# Interface substitutions in a minibinder against glucose-6-phosphate 1-epimerase

The target is glucose-6-phosphate 1-epimerase from Mesangiospermae.

Target sequence: MDYSKADRDQKAAVEVSKDKNGTSQVLLRSPRGASAQVSLHGGQVLSWKTESGEELLFTSSKAIFKPPKAVRGGIPICFPQFGNRGSLEQHGFARNRMWIIDENPPPLYPVDSNGKPHIDLLLKSSEDDLKIWPHNFEFRLRVALAVDGHLTLISRIRNVNCKPFSFSFAYHTYFSVSDISEVRVEGVETLDYLDNLCNRERFTEQGGALTFESEVDRVYLSSSDVAVFDHEKKRTFVIRKDGLPDVVVWNPWEKKSKAITDFGDEEYKQMLCVDGAAIEKPITLKPAEQWTGRLELSVVPSIQ

Starting binder sequence: EETLEELFARFARADEEEEDEVLEEIAEVLHRRYPDYEFNTDILRIFLRRVIRRGISDVDEILEELLEMFR

In silico complex, binder last:
């Protein structure tokens, strides 16, 4: 058995480097040419490209690449807080920290690393984190890129504290779209949602698909797979998730875009956020318990 | 040979492991009947789960909505 060759193939598919600002990053390449780029700042996926090099994630042209500020785009990780619901800064602190490469991660079950390029990152609670959120944790993130180019994020958060703690979580995913007017979201019909534009009042989705004619900021509850159709590009993003009962759908539209300093005023037309999340009911971990949140993103051609 | 009605009924009662097999059978039958369409199984899963949530059982209604989604 040639274990040395398989190990070299995995290392050749995974490249550690620094970006233009000196921040460590990891590039994953599939054998067929798809790629994903992950910053060690925030454990944030900043790029996910098809075999042909087409970028699937949105990053603002006004994004600020200056740690500890999170980049406006890609897939920021919201932990241990989502939004402003709590005592921490918006979306918590995980996206504002430098993560390290986990050289010896615990096994993942079921085992799915056969030939997939991947990287494991680790964030442990620091003394500074404990001053604002006094709960010891270990947060392990795997980012994996399949041969066919689908992207998988697996978060494992373990309570290493002596008391229970609770948290909220989101993969705040910025999809690149042709134009928001050409986009529809499927998979949310009949679900209840909390409308952040209506003081989190609870409604039920009545339409067959969600389309965009104004600002949308909704937390859909008890969701499963979700699809984002882009009619102009004739492609569909498929979002599969496990451990993430909620989906946040967000487009800031014109007015909110102008109020976001690291976001271009017209860029709302080319993005949609669809977040696999655990927000309505915080996750509670007893000592030694672990939560796993899996996100799986793929892109498929739409018909014709 | 299972009909689409029988396959939809099997999907409704399938566990997570059986669901993938049934979806592939449905996609094969649909592709034979509508060869100009491509029935991705992940999208088909989303559609069929919606049908179950809405309680729709009329095969002709299901097919009309399905072809509209995959159009």
């Amino acid at each position: 058995m040639d274990y040395s060759k398989a190990d070299r193939d995995q290392k050749a598919a995974v490249e550690v480097s620094k970006d233009k600002n000196g921040t460590s990053q990891v590039l994953l390449r599939s054998p067929r040419g798809a790629s994903a780029q992950v910053s060690l700042h925030g454990g944030q996926v900043l790029s996910w490209k098809t075999e042909s090099g087409e970028e699937l994630l949105f990053t603002s042209s006004k994004a600020i690449f200056k740690p500890p500020k999170a980049v406006r785009g890609g897939i920021p990780i919201c932990f241990p807080q989502f939004g402003n619901r709590g005592s921490l800064e918006q979306h918590g602190f995980a996206r504002n920290r430098m993560w390290i490469i986990d050289e010896n991660p615990p096994p993942l079950y079921p085992v799915d690393s056969n030939g997939k390029p991947h990287i494991d990152l680790l964030l442990k609670s620091s003394e500074d984190d404990l001053k604002i959120w006094p709960h010891n944790f270990e947060f392990r993130l795997r980012v994996a890129l399949a041969v066919d180019g689908h992207l998988t994020l697996i978060s494992r958060i373990r309570n290493v504290n002596c008391k229970p703690f609770s948290f909220s979580f989101a993969y705040h995913t910025y999809f690149s779209v042709s134009d928001i007017s050409e986009v529809r979201v499927e998979g949310v019909e009949t679900l209840d949602y909390l409308d952040n534009l209506c003081n989190r009042e609870r409604f039920t989705e009545q339409g067959g698909a969600l389309t965009f004619e104004s600002e949308v900021d909704r937390v859909y509850l008890s969701s499963s797979d979700v699809a984002v159709f882009d009619h102009e590009k004739k492609r569909t993003f498929v979002i599969r998730k496990d451990g993430l009962p909620d989906v946040v759908v967000w487009n800031p539209w014109e007015k909110k875009s102008k109020a976001i300093t690291d976001f271009g005023d017209e860029e709302y037309k080319q993005m949609l956020c669809v977040d696999g999340a655990a927000i309505e009911k915080p996750i509670t971990l007893k000592p030694a318990e672990q939560w796993t949140g899996r996100l799986e993103l793929s892109v498929v051609p739409s018909i014709q | 040979e299972e009909t689409l009605e029988e396959l939809f009924a099997r999907f409704a009662r399938a566990d997570e492991e059986e669901e993938d097999e049934v979806l592939e059978e449905i996609a094969e039958v649909l592709h034979r009947r509508y060869p100009d369409y491509e029935f991705n199984t992940d999208i088909l899963r989303i559609f069929l789960r919606r049908v179950i949530r809405r309680g729709i059982s009329d095969v002709d209604e299901i097919l009309e909505e399905l072809l509209e989604m995959f159009r």

Every structure and outcome described here is computed, and the rankings reflect predicted interfaces rather than measured affinities.

## The binder's C-terminus

The first design applies p.Phe70Leu/p.Arg71Leu to the starting binder, which is the template until another design outranks it, and predicted binding is essentially unchanged. Both original residues only graze target Ile303. Leu70 rests against it more fully and Leu71 brushes target Ile303 and Gln304, but binder Arg53 loses its hydrogen bond to target Thr190, and binder Met69 its packing against target Glu186. Gains and losses may cancel.

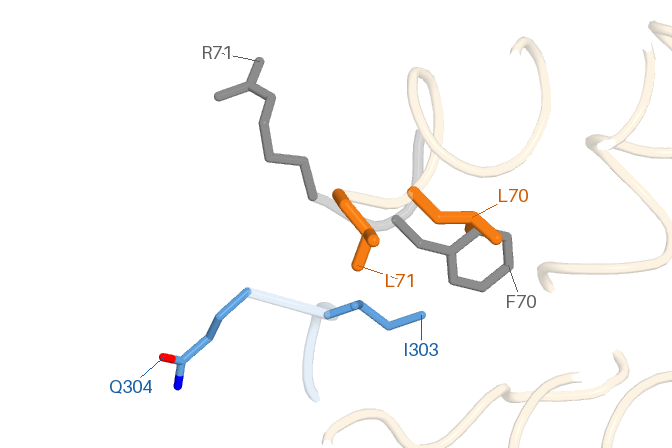
Binder p.Phe70Leu/p.Arg71Leu beside target Ile303 and Gln304, with old side chains gray, new ones orange and target residues blue. These views use one predicted model apiece and draw its polar contacts as dashes; only those that persist from model to model count as bonds in the text.

## Helix 3 and the target's acidic residues

The design p.Glu38Trp/p.Asp42Glu/p.Arg50Lys ranks worse than the template. Binder Glu38 is a peripheral loop residue, whereas the other two, in helix 3, form salt bridges: Asp42 with target Arg240, and Arg50 with target Glu186 and Glu189. The helix substitutions preserve charge but alter reach and geometry. The variant cannot be placed reliably on the target, so the responsible change is unknown.

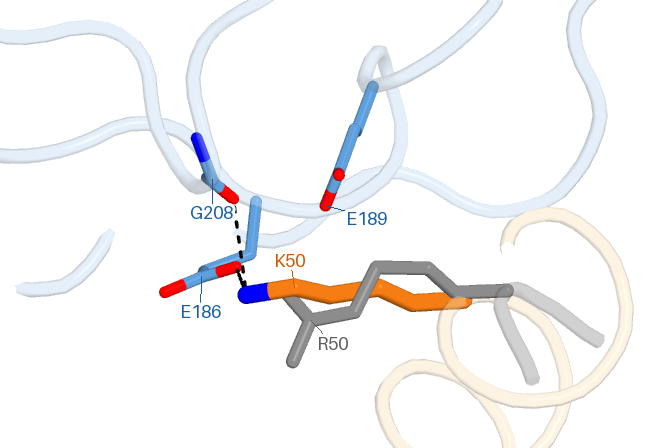
Binder p.Arg50Lys with target Glu186, Glu189 and Gly208.

With p.Arg50Tyr/p.Val59Tyr, predicted binding is reduced. Neutral tyrosine cannot reproduce the salt bridges of binder Arg50, while Val59, in helix 4, has no persistent target contact. No dependable binding mode emerges, but the rings could crowd the interface or disturb the binder's fold.

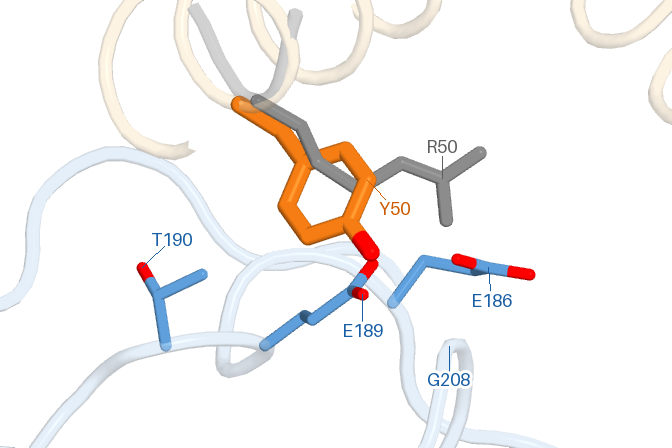
Binder p.Arg50Tyr, overlaid on the template's pose, with target Glu186, Glu189, Thr190 and Gly208.

The pair p.Ile46Lys/p.Arg53Ser is inferior by the score. In the template, Ile46 lies against target Glu186, Asp225, Val226 and Ala227, and Arg53 hydrogen-bonds to target Thr190 and the Glu189 backbone. Lysine may bury a charge and serine may fall short of those partners, although the new contacts are unresolved.

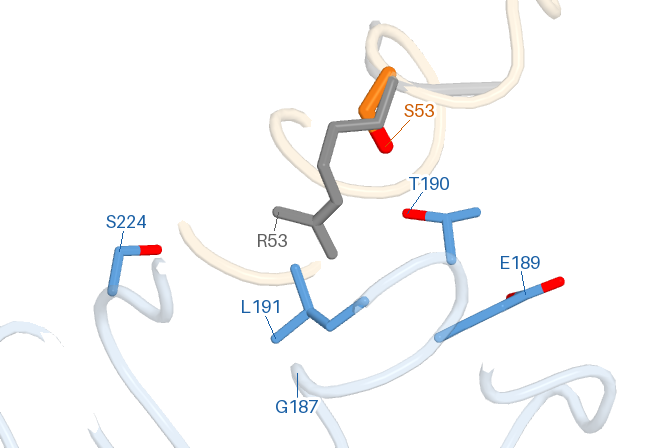
Binder p.Arg53Ser, overlaid on the template's pose, near target Glu189, Thr190 and Leu191.

A binder carrying p.Ile46His/p.Arg54Ala/p.Phe70Leu is predicted to bind worse. Histidine puts a polar ring at an aliphatic packing position, and alanine removes the salt bridge from binder Arg54 to target Glu189. The pose is uncertain, but since Leu70 appears tolerated in the first design, the helix 3 substitutions are the likelier causes.

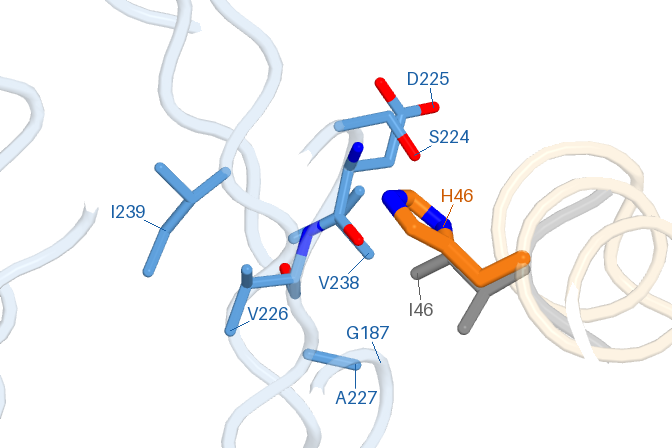
Binder p.Ile46His, overlaid on the template's pose, near target Asp225, Val226, Ala227 and Val238.

Predicted binding is also reduced by p.Glu38Asp/p.Arg54His. Binder Glu38 only skims target Ile303, whereas Arg54 both lies against target Glu189 and pairs with its charge. A shorter, mostly neutral histidine probably cannot do the same, though no reliable pose confirms this.

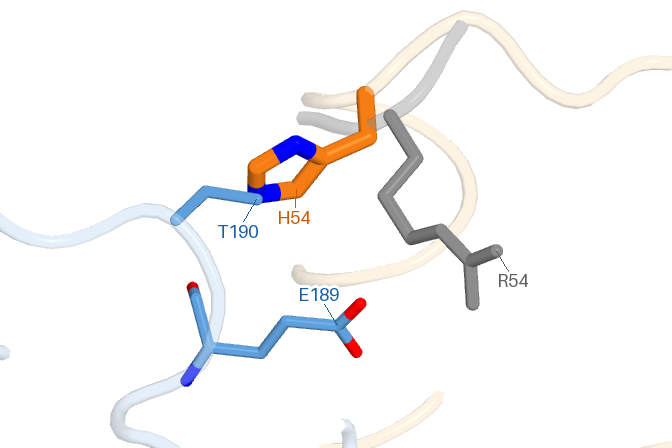
Binder p.Arg54His, overlaid on the template's pose, with target Glu189 and Thr190.

The design p.Ile46Trp/p.Arg53Gln/p.Met69Tyr ranks worse. It enlarges binder position 46, removes the charge at 53 and replaces Met69, the helix 4 residue resting on target Glu186. Tryptophan may be too bulky for the surface around target Ala227, but the complex is too uncertain to separate these effects.

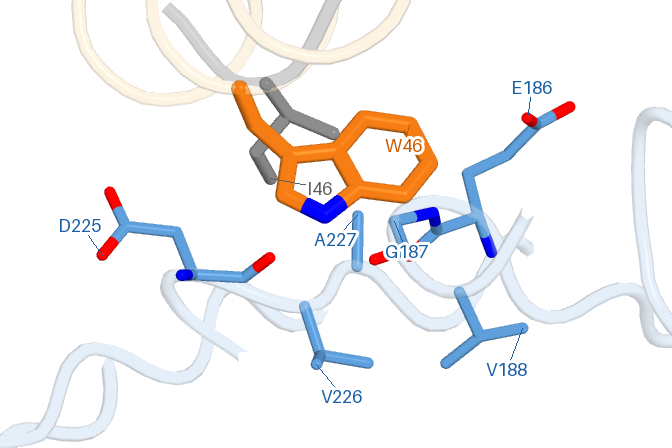
Binder p.Ile46Trp, overlaid on the template's pose, near target Glu186, Asp225, Val226 and Ala227.

The combination p.Asn40His/p.Ile46Val is likewise inferior by the score. Binder Asn40, in the loop before helix 3, sits against target Val300. Histidine adds bulk there, while valine trims one carbon from position 46. Without a trustworthy pose, either change could account for the loss.

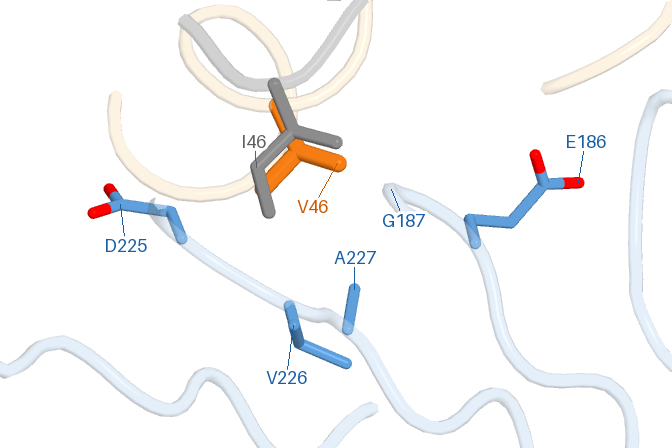
Binder p.Ile46Val with target Glu186, Gly187, Asp225, Val226 and Ala227.

The design p.Arg49Asn/p.Arg50Val ranks far better and becomes the template. It gives up the salt bridges from binder Arg49 to target Asp225 and from binder Arg50 to target Glu186 and Glu189. Asn49 merely brushes target Ser224, and Val50 settles against target Gly187. Glycine leaves the backbone exposed, so a compact nonpolar side chain may seat the helix better than arginine, lysine or tyrosine. This fits the earlier designs at position 50, although the two substitutions share the credit.

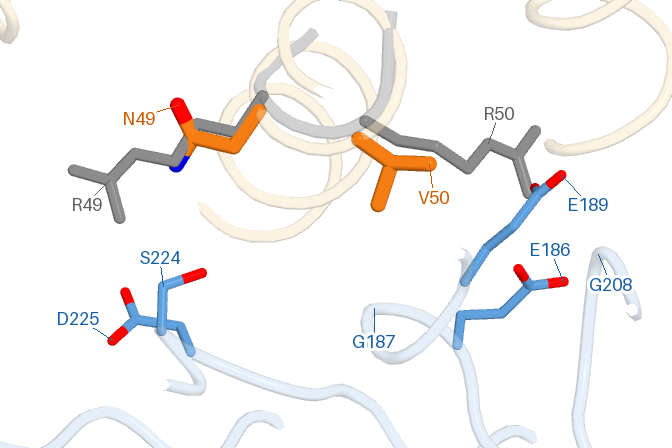
Binder p.Arg49Asn/p.Arg50Val near target Glu186, Gly187, Glu189, Ser224 and Asp225.

## The start of helix 3

On the new template, p.Asp42Ser/p.Glu68Asp leaves predicted binding about the same and is not retained. Binder Ser42 keeps the contact with target Val238 but loses the salt bridge to Arg240, and binder position 68 has no lasting contact in either form. The bridge seems dispensable, though a new backbone hydrogen bond from binder Arg71 to target Gln304 may compensate.

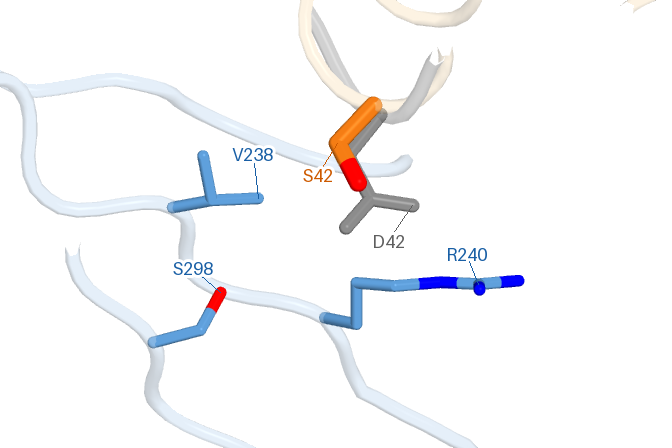
Binder p.Asp42Ser with target Val238, Arg240 and Ser298.

Predicted binding is greatly reduced with p.Asp42Glu/p.Ile43His. Binder Ile43 occupies a largely nonpolar patch formed by target Phe229, Thr236 and Val300, which plausibly suits histidine poorly. The longer acid at binder position 42 may also contribute, and the variant has no well-defined placement to distinguish the two.

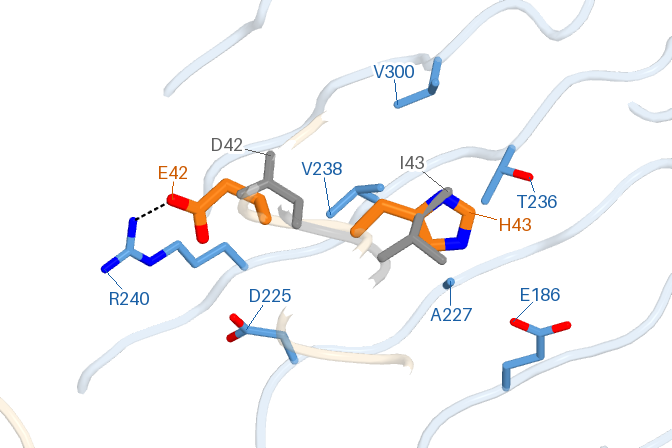
Binder p.Asp42Glu/p.Ile43His near target Thr236, Val238, Arg240 and Val300.

## Helix 4 and the target's C-terminal tail

With p.Glu38Asn/p.Met69Phe, predicted binding is improved, and both substitutions enter the template. Binder Asn38 hydrogen-bonds to the backbone of target Pro301, where glutamate has no steady contact. Phe69 keeps methionine's packing against target Glu186 and Phe229 and adds a backbone hydrogen bond to Arg184, while binder Ile43 shifts from target Phe229 to Val238. Both the amide's hydrogen-bond donor and the aromatic packing may help.

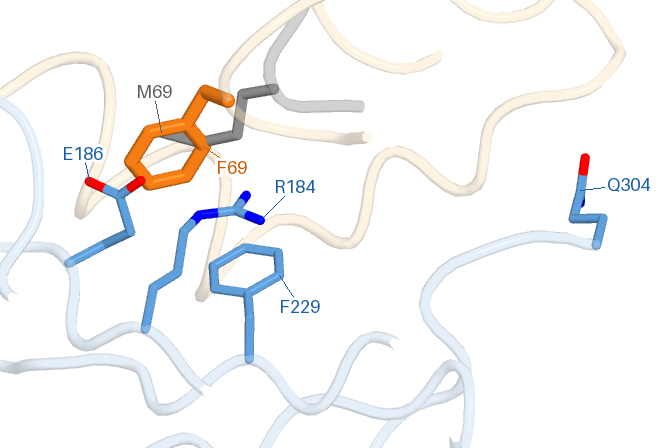
Binder p.Met69Phe with target Arg184, Glu186, Phe229 and Gln304.

The design p.Glu1Met/p.Val29Ile/p.Asp36Gly is superior by the score and is carried forward whole. Binder position 1 and position 29, in helix 2, make no persistent target contact before or after. In the binder loop, Asp36 only grazes target Ile303 and Gln304, whereas Gly36 forms a backbone-to-backbone hydrogen bond with Gln304. Glycine's flexibility may permit this pairing, though indirect effects of the other substitutions cannot be excluded.

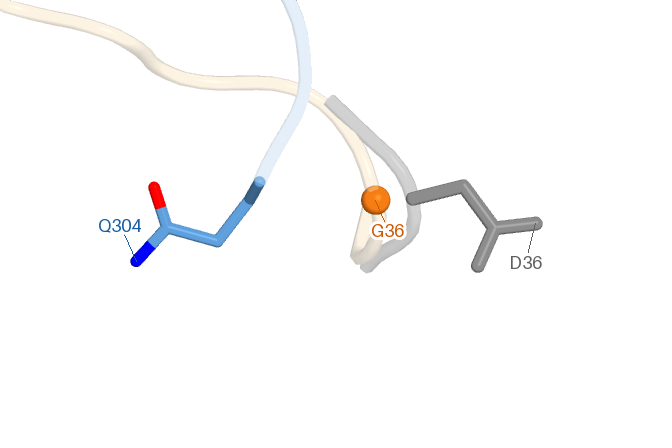
Binder p.Asp36Gly with target Gln304.

The pair p.Tyr37Ile/p.Arg71Gln ranks about level with the template, which stays in place. Binder Ile37, like tyrosine, touches the target's tail only lightly. Gln71 retains the backbone hydrogen bond to target Arg184, as expected of a bond that needs no particular side chain. A new backbone pairing between binder Asn38 and target Ser302 brings no evident benefit.

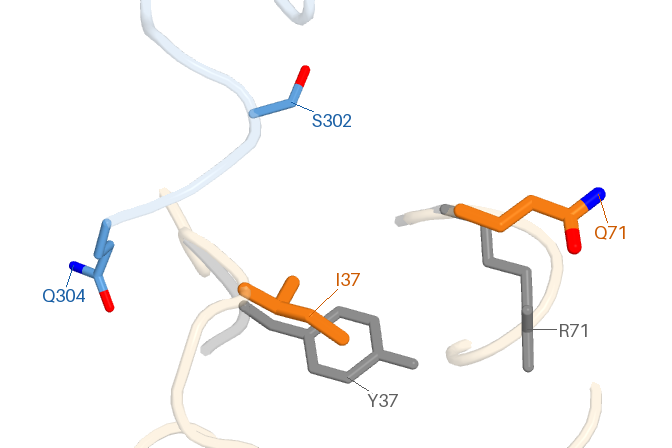
Binder p.Tyr37Ile/p.Arg71Gln with target Ser302 and Gln304.

## Packing across the target's strands

A binder with p.Ile43Leu/p.Ile46Ala is predicted to bind far worse. The template's Ile43 contacts target Thr236 and Val238, and its Ile46 covers target Asp225, Val226 and Ala227. Leucine moves the branch point and alanine removes most of a side chain, so lost packing is a reasonable inference, although no credible pose is available.

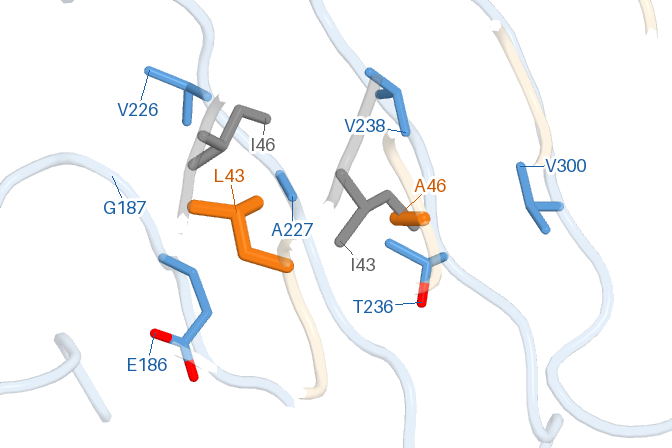
Binder p.Ile43Leu/p.Ile46Ala near target Val226, Ala227, Thr236 and Val238.

Predicted binding is roughly unchanged by p.Ile43Val/p.Ile46Val/p.Ser57Thr, which is not adopted. Binder Val46 keeps isoleucine's partners. Val43 keeps target Thr236 but loses Val238, which binder Asp42 now touches, and binder loop position 57 still lacks a steady contact. Beta-branched aliphatic residues thus appear adequate at both sites. This casts suspicion on His40 in the earlier Val46 design, although the templates differ.

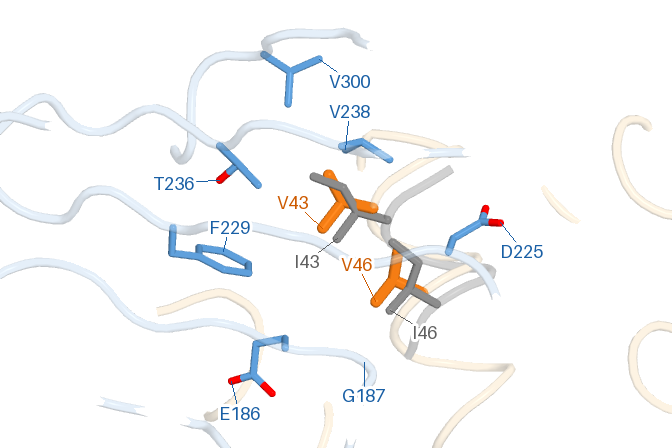
Binder p.Ile43Val/p.Ile46Val near target Asp225, Thr236 and Val238.

The design p.Asp42Glu/p.Phe69Arg ranks worse. Binder Glu42 touches target Val238 but loses the salt bridge to Arg240. Arg69 exchanges packing against target Glu186 and Phe229 for a salt bridge with Glu186 and a hydrogen bond to the Gln304 backbone, while bringing its positive charge near target Arg184. Binder Asn38 also loses its hold on the target's tail. These costs apparently outweigh the gains, which include new contacts from binder Arg45, Ile46 and Val50.

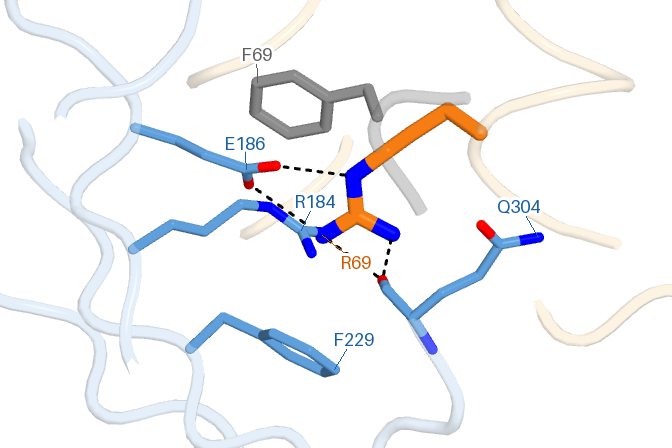
Binder p.Phe69Arg with target Arg184, Glu186, Phe229 and Gln304.

## The interface as a whole

The best design overall carries p.Glu1Met/p.Val29Ile/p.Asp36Gly/p.Glu38Asn/p.Arg49Asn/p.Arg50Val/p.Met69Phe. It ranks far better than the starting binder, and its interface is predicted with confidence.

Final binder sequence: METLEELFARFARADEEEEDEVLEEIAEILHRRYPGYNFNTDILRIFLNVVIRRGISDVDEILEELLEFFR

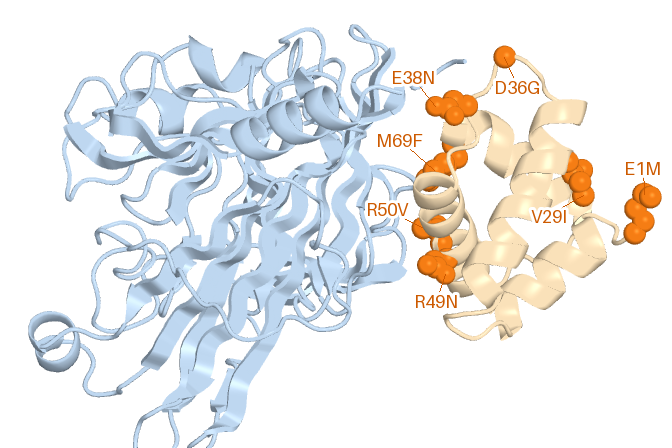
The final complex, with the target pale blue, the binder pale orange and side chains that differ from the start as orange spheres.

The predictions favor compact nonpolar side chains along binder helix 3: isoleucine or valine at 43 and 46, against target Thr236 and Asp225 to Ala227 respectively, and valine at 50, over target Gly187, accompanied by asparagine at 49. Beside this core, binder Arg53 and Arg54 make polar contacts around target Glu189 and Thr190. On the flanks, the favored binder places Phe69 against target Phe229 and Asn40 against target Val300, while its Gly36 and Asn38 hydrogen-bond to the backbone of the target's tail.

Lower-ranking designs suggest avoiding histidine at binder position 40 or 43; charged, aromatic or very small residues at 46; lysine or tyrosine at 50; glutamate at 42; arginine at 69; and replacement of Arg53 or Arg54. Each of these preferences is inferred from combined substitutions. Despite the target's acidic residues, the predictions favor close packing and backbone hydrogen bonds over an accumulation of salt bridges.